Target, an anti-anti-sigma regulatory factor from Micromonosporaceae (possibly a single domain of it): MPQTSDRQPSLVDIERGDDGTLVVVPHGTVGAEHAGPLRRILVQAFRRERPSLVILDLADVAAVDPINLGTLIAAGEIAADQRVPIYYDNPPPILAGQLAAAGIPHQHVRTTDS

Starting binder: SEAEKRAVAAEIIDAVLKHVKKEIAGKSPEEQRRILSEARILLRAALRNYMGDPAAVRRHVEEIVEEIVSN

Modelled complex:
Amino acid sequence: MPQTSDRQPSLVDIERGDDGTLVVVPHGTVGAEHAGPLRRILVQAFRRERPSLVILDLADVAAVDPINLGTLIAAGEIAADQRVPIYYDNPPPILAGQLAAAGIPHQHVRTTDS
Amino acid sequence: SEAEKRAVAAEIIDAVLKHVKKEIAGKSPEEQRRILSEARILLRAALRNYMGDPAAVRRHVEEIVEEIVSN
Repeated sequence: MPQTSDRQPSLVDIERGDDGTLVVVPHGTVGAEHAGPLRRILVQAFRRERPSLVILDLADVAAVDPINLGTLIAAGEIAADQRVPIYYDNPPPILAGQLAAAGIPHQHVRTTDS
Repeated sequence: SEAEKRAVAAEIIDAVLKHVKKEIAGKSPEEQRRILSEARILLRAALRNYMGDPAAVRRHVEEIVEEIVSN
């Protein structure tokens, strides 16, 4: 039984498309233990890979610790600075409200009923 | 609302202070610089929606970073 993860958590999946699309898929409760790995994935992807499109697939997220919310909105800031399209797909209602309160434009948030 | 924007920013800033201060503990100066560079991005993102003035955002980011590296 692992005590704390002594390697990167498997709760975040990364998909890289041939067209330069980066899809980041967090699962469940994205607690503070994921803060370093999540931040590193997103910041380094923009810095090193320069993706043509970033999708944050939030459909399987139950909750996000405030440090990880900070990383999600920082991704939007970096994307805007680099003029890379970014989308926040299917956030649950509480997270959607947090993203809106943090200044994420509504057009960057996509839902199944929109 | 402005109250919701302030609350979200405050939560993120408090979380950055707490987790980054712990994260840099025991790290090399090079790793600390990298982690702090990333923290500045989170702080700027959290503050810019709340504060409209870019210069004020920059000042507050650096004040928070100074707090992270002290004590």

The site is mostly helical. It includes the target's basic Arg39, Arg40 and Arg47, its acidic Glu77 and Asp81, a largely nonpolar stretch from Pro66 to Ala74, and a small patch from Ala101 to Gly103. The binder lays two helices against it, and the starting sequence serves as the first lead. All structures and effects reported here come from computer modelling, not from measurement.

## Mutant 1: position 38

What happens when Glu38, in the binder's second helix, is changed to Arg?

Prediction: The replacement is strongly damaging. Glu38 forms a salt bridge with target Arg39 and rests against target Val43. Arginine keeps neither contact and puts a positive charge beside Arg39, while binder Glu23 also loses its bridge to that residue. Attraction has probably become repulsion.

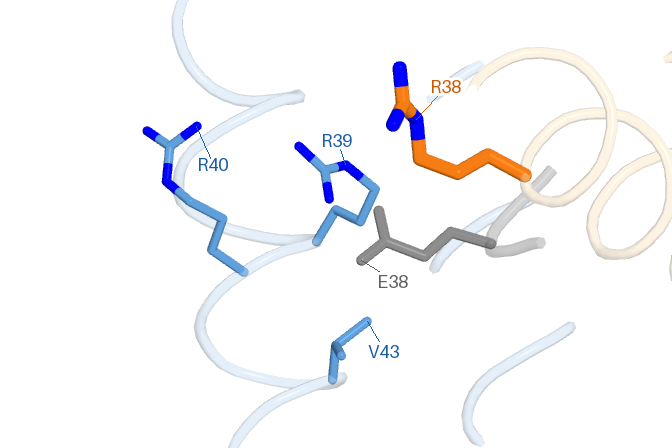
Glu38 to Arg near target Arg39, Arg40 and Val43, with the old side chain gray, the new one orange and target residues blue. Each close-up shows one of several predicted models, with close polar atoms joined by dashes; the discussion ignores those that don't recur across predictions.

## Mutant 2: position 45

How does Ala45 to Asn, in the second helix, fare?

Prediction: It comes out far behind. Ala45 sits against target Ile73 and Glu77. Asparagine trades Ile73 for Ala74, and binder Ile41 and Leu42 lose contact with target Ile78 and Ala74, respectively. A larger, polar group seems to disturb close packing here.

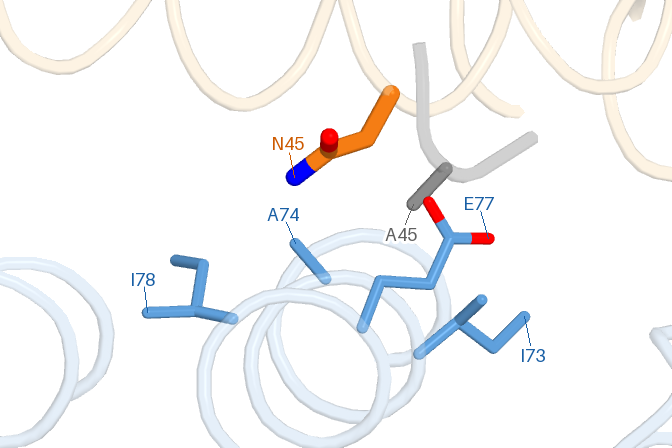
Ala45 to Asn, with target Ile73, Ala74, Glu77 and Ile78.

## Mutant 3: position 34

What is the effect of Arg34 to Asn, early in the second helix?

Prediction: The effect is positive. Arg34 holds its charge close to target Arg39 and Arg40, whereas neutral asparagine makes no lasting contact. The gain most likely comes from removing repulsion. This mutant becomes the current lead, and Asn34 is carried forward.

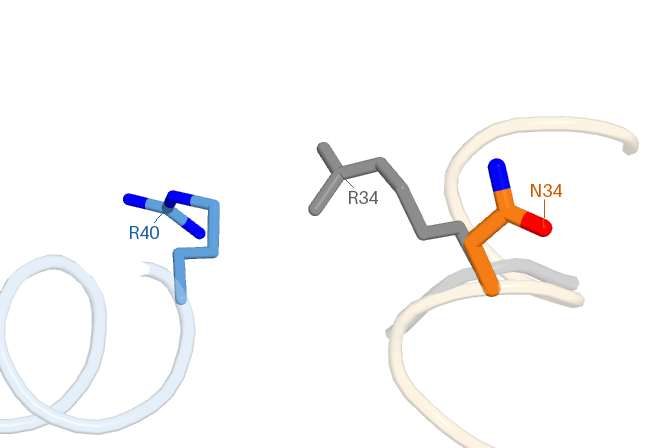
Arg34 to Asn, with target Arg40.

## Mutant 4: position 45

With Asn34 in place, what does Ala45 to Asn do?

Prediction: It is again very damaging. Asparagine keeps target Glu77 but loses Ile73, while binder Leu42 parts from target Arg39 and binder Asn49 from target Gly103. The loss of Ile73 in both backgrounds suggests that compact alanine fits this spot better.

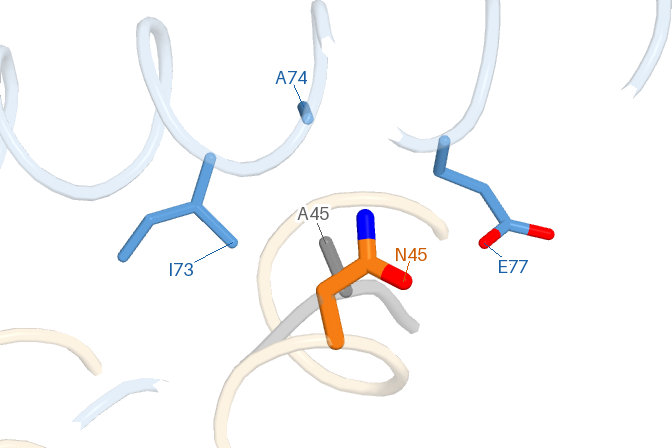
Ala45 to Asn, with target Ile73, Ala74 and Glu77.

## Mutant 5: position 23

How does the first helix respond to Glu23 to Gln?

Prediction: The effect is strongly negative. In the current lead, Glu23 forms salt bridges with target Arg39 and Arg40. Glutamine, similar in size but uncharged, holds no target residue steadily, and packing is lost elsewhere too. This points to the charge as the important feature.

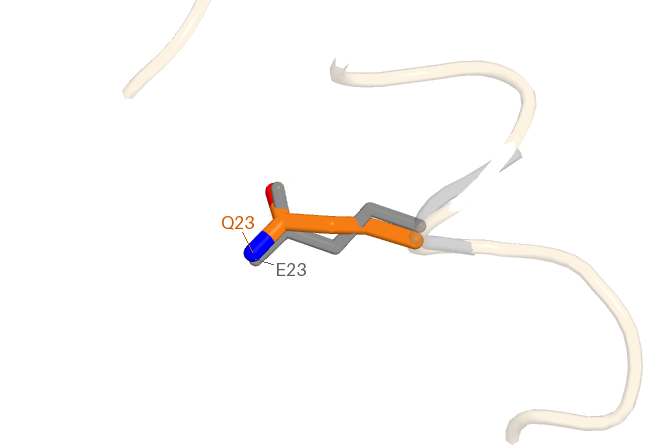
Glu23 to Gln, with the old binder laid onto the new pose and no target residue close enough to draw.

## Mutant 6: position 11

What follows from Glu11 to Ile in the first helix?

Prediction: The mutant falls far behind the current lead. Both side chains touch target Pro66, so that contact does not explain the result. Despite new contacts farther away, binder Val8 leaves target Ala101 and Ala102, and binder Ile12 leaves target Leu69, suggesting that this part of the helix sits less well.

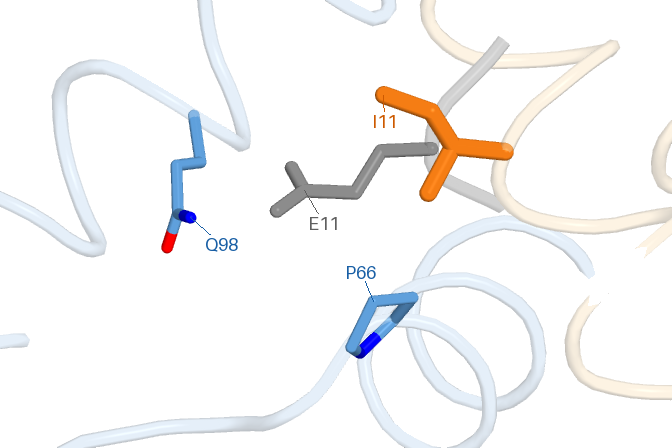
Glu11 to Ile, with target Pro66 and Gln98.

## Mutant 7: position 42

What does Leu42 to Asp do in the second helix?

Prediction: It is severely damaging. Leu42 nestles among target Arg39, Gly70, Thr71 and Ala74, but with aspartate the model cannot place the binder reliably. Burying a charge on this mostly nonpolar surface is probably costly, even with an arginine nearby.

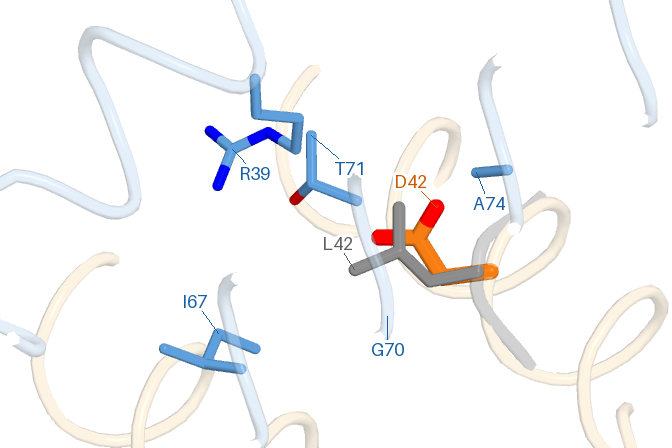
Leu42 to Asp, laid onto the earlier design's pose, with target Arg39, Ile67, Gly70, Thr71 and Ala74.

## Mutant 8: position 35

How does Ile35 to Trp, also in the second helix, compare with the current lead?

Prediction: It comes out far behind. Ile35 only grazes target Arg39, yet the tryptophan mutant has no dependable docked position. So light a contact explains little; the large ring may crowd the target or the binder's own helices.

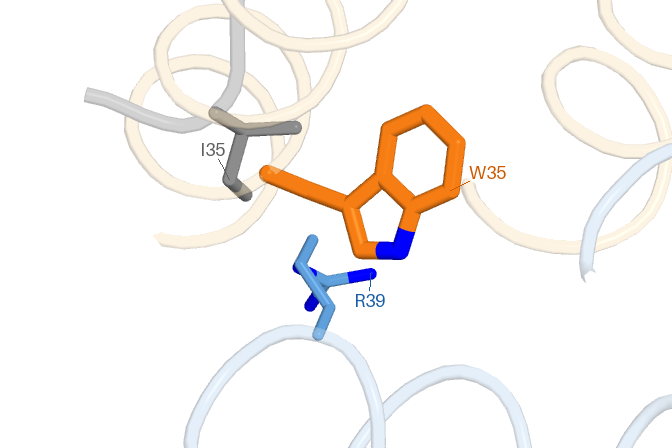
Ile35 to Trp, with target Arg39.

## Mutant 9: position 19

What is the result of His19 to Thr in the first helix?

Prediction: The replacement is tolerated. Threonine lies against target Ile67 just as histidine does, so the ring appears dispensable. Binder Glu38 gains a hydrogen bond to target Gln44, with no clear net benefit. The current lead keeps His19.

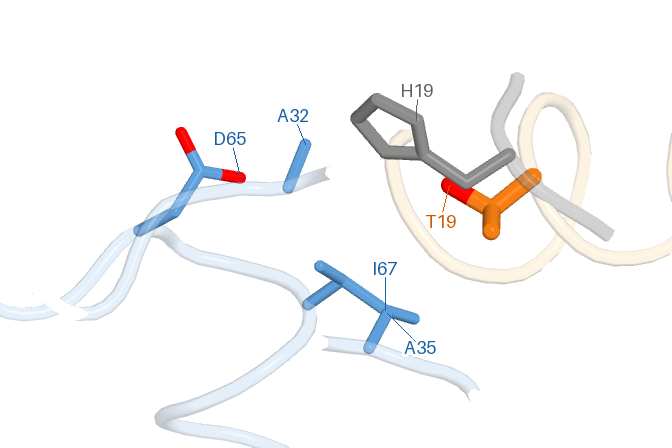
His19 to Thr, with target Ala32, Ala35, Asp65 and Ile67.

## Mutant 10: position 23

What happens with Glu23 to Thr?

Prediction: The effect is large and negative. The salt bridges to target Arg39 and Arg40 vanish with nothing in their place, and binder Glu38 and Ile41 lose packing as well. Glutamine and threonine differ in shape but both lack charge, which strengthens the case for an acid here.

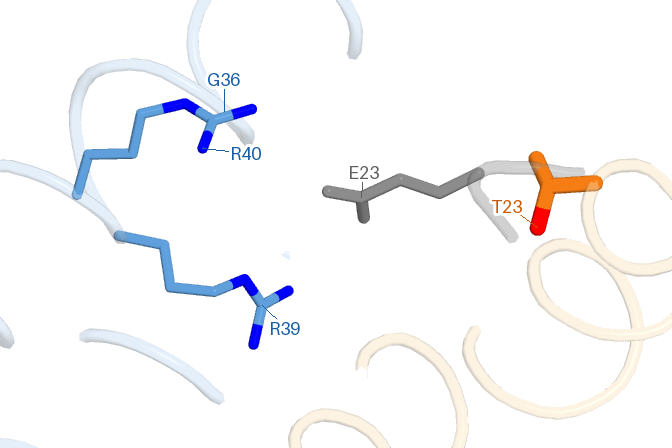
Glu23 to Thr, with target Gly36, Arg39 and Arg40.

## Mutant 11: position 42

How does Leu42 to Phe fare?

Prediction: It is heavily damaging. Leucine's fit against target Arg39, Gly70, Thr71 and Ala74 gives way to an uncertain binder placement. Phenylalanine is hydrophobic too, so that property alone is evidently insufficient; its rigid ring may be too large for the space.

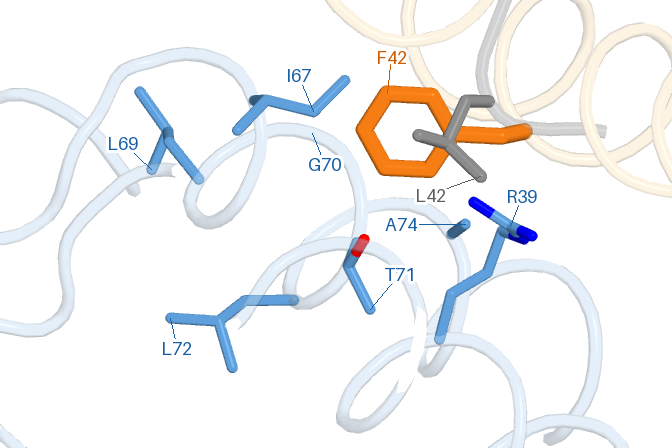
Leu42 to Phe, laid onto the earlier design's pose, with target Arg39, Ile67, Leu69, Gly70, Thr71, Leu72 and Ala74.

## Mutant 12: position 49

What does Asn49 to His, late in the second helix, change?

Prediction: The mutant finishes well behind. Asn49 hydrogen bonds to the backbone of target Ala101 and touches Ala102 and Gly103. Histidine instead bonds to target Glu77 and the Ala102 backbone, and leans on Ile73. Meanwhile binder Val8 and Ile12 lose contact with target Ala101, Ala102 and Leu69. The new bonds apparently cannot make up for the disturbed first helix.

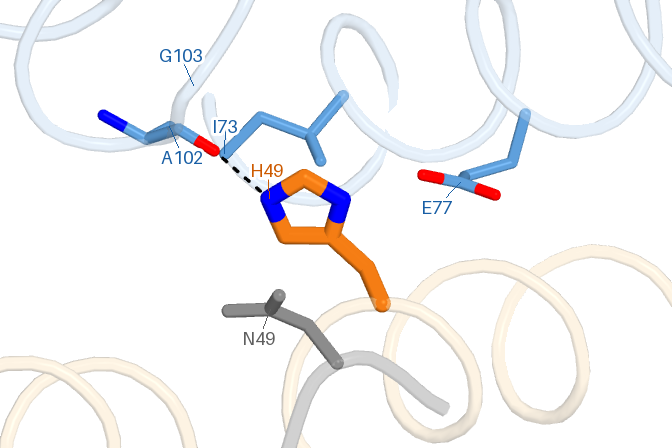
Asn49 to His, with the old binder laid onto the new pose and target Ile73, Glu77, Ala102 and Gly103 drawn.

## Mutant 13: position 42

What is the effect of Leu42 to Asn?

Prediction: It is strongly negative. Where leucine settles against target Arg39, Gly70, Thr71 and Ala74, asparagine leaves the binder without a reliable placement. As it is neutral, charge cannot be the whole problem at this position. All three replacements suggest a need for both leucine's nonpolar character and its shape.

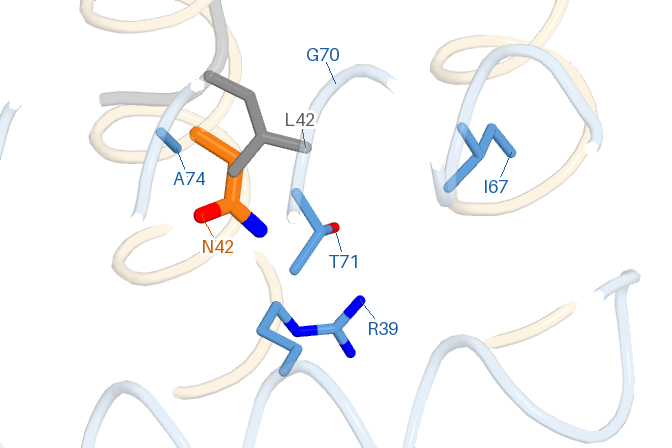
Leu42 to Asn, with target Arg39, Ile67, Gly70, Thr71 and Ala74.

## Mutant 14: position 11

How does Glu11 to Leu compare with the current lead?

Prediction: It comes out about level. Leucine keeps the contact with target Pro66 and leaves the others unchanged, so the acid seems unnecessary. Isoleucine's poor showing may reflect its branching next to the backbone, which suits a helix less well. The current lead retains Glu11.

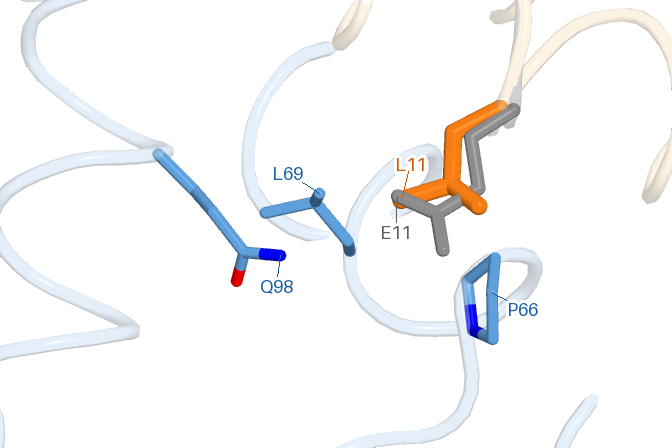
Glu11 to Leu, with target Pro66, Leu69 and Gln98.

## Mutant 15: position 19

What follows from His19 to Phe?

Prediction: The replacement is highly damaging. Phenylalanine still touches target Ile67, but binder Glu23 loses its bridge to target Arg39, and binder Val8 and Glu38 lose packing. Since threonine is tolerated, the trouble may be a bulkier, wholly nonpolar ring close to the charged pairs.

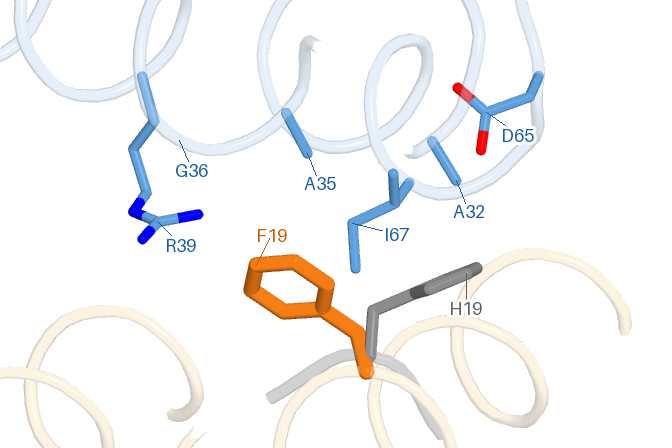
His19 to Phe, with target Ala32, Ala35, Gly36, Arg39, Asp65 and Ile67.

## Mutant 16: position 15

What happens when Ala15, in the first helix, becomes His?

Prediction: The mutant trails by a wide margin. Both residues touch target Pro66 and Ile67, but with histidine, binder Val8 separates from target Ala101 and Ala102, and binder Ile12 from target Leu69. The ring probably props the first helix away, outweighing contacts gained by the second.

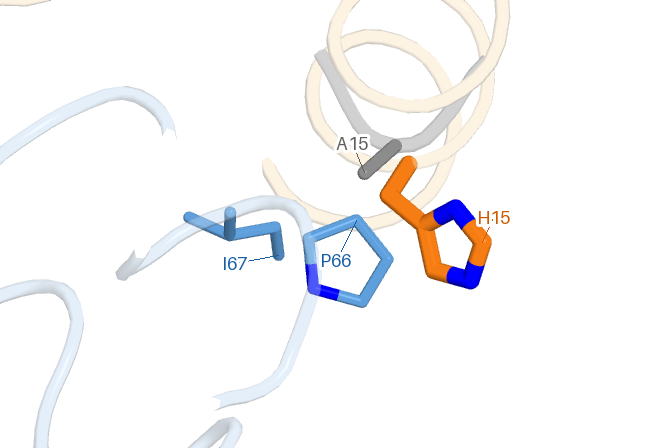
Ala15 to His, with target Pro66 and Ile67.

## Mutant 17: position 4

What does Glu4 to Tyr do near the start of the first helix?

Prediction: The replacement is advantageous. Glu4 hardly reaches target Ala101, whereas tyrosine lies against it. Binder Lys5 now meets Ala101 too, although binder Val8 loses target Ala102. The ring plausibly covers a nonpolar edge that glutamate leaves exposed. Tyr4 joins Asn34 in the current lead.

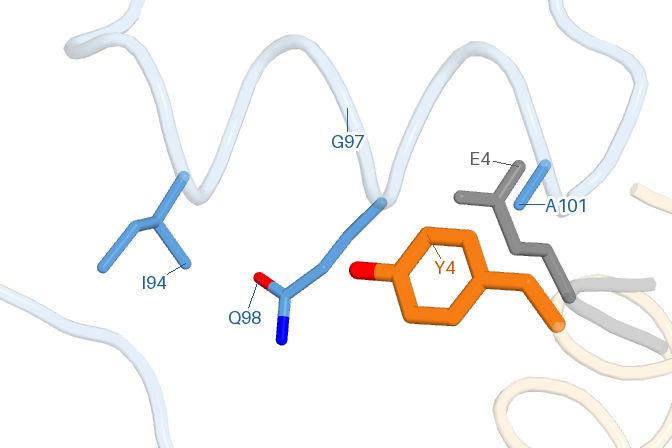
Glu4 to Tyr, with target Ile94, Gly97, Gln98 and Ala101.

## Mutant 18: position 5

How does the neighboring Lys5 to Val fare?

Prediction: The effect is sharply negative. Lys5 rests on target Ala101, which valine only brushes. The binder shifts, gaining some second-helix contacts while its Val8, Ile12 and Ile41 lose target Ala101, Leu69 and Ala74, respectively. Valine's shorter reach and weaker helix preference may both contribute.

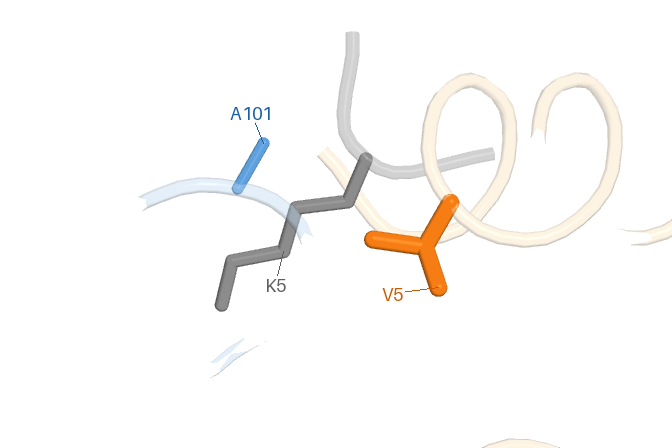
Lys5 to Val, with target Ala101.

## What this target wants

The best design carries Arg34 to Asn and Glu4 to Tyr. It comes out ahead of the start in the prediction, with a confidently modelled interface.

Final binder: SEAYKRAVAAEIIDAVLKHVKKEIAGKSPEEQRNILSEARILLRAALRNYMGDPAAVRRHVEEIVEEIVSN

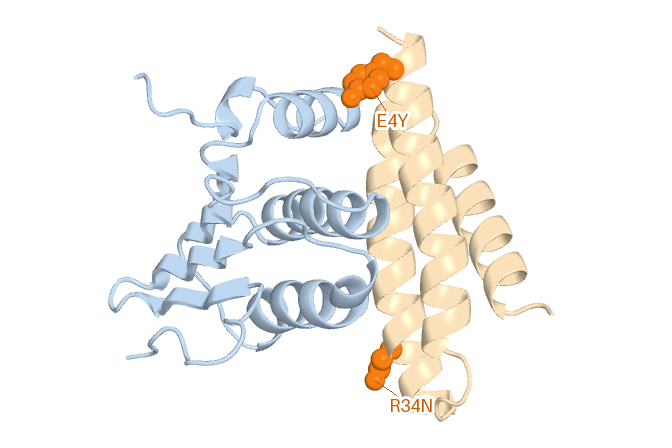
The final complex, with the target pale blue, the binder pale orange and the side chains that differ from the start as orange spheres.

The predictions favor a closely fitted nonpolar center: binder Leu42 over target Gly70, Thr71 and Ala74, with small alanines at binder positions 15 and 45. Binder Ile12, Val16 and Ile41 add packing, though none is varied here.

Around target Arg39 and Arg40, they favor acids at binder positions 23 and 38 and neutral asparagine over arginine at 34. Across the site, binder Arg44 and Arg48 pair with target Glu77, also untested. At target Ala101, the preferred arrangement is Tyr4, Lys5 and Val8 from the binder covering the side chain while its Asn49 bonds to the backbone.

There is limited freedom at binder position 11, which accepts Glu or Leu but not Ile, and at 19, which accepts His or Thr but not Phe. The predictions argue against positive charge beside the target's arginines, polar or aromatic residues at binder position 42, a shorter branched residue at 5, and added bulk at 15, 35, 45 or 49.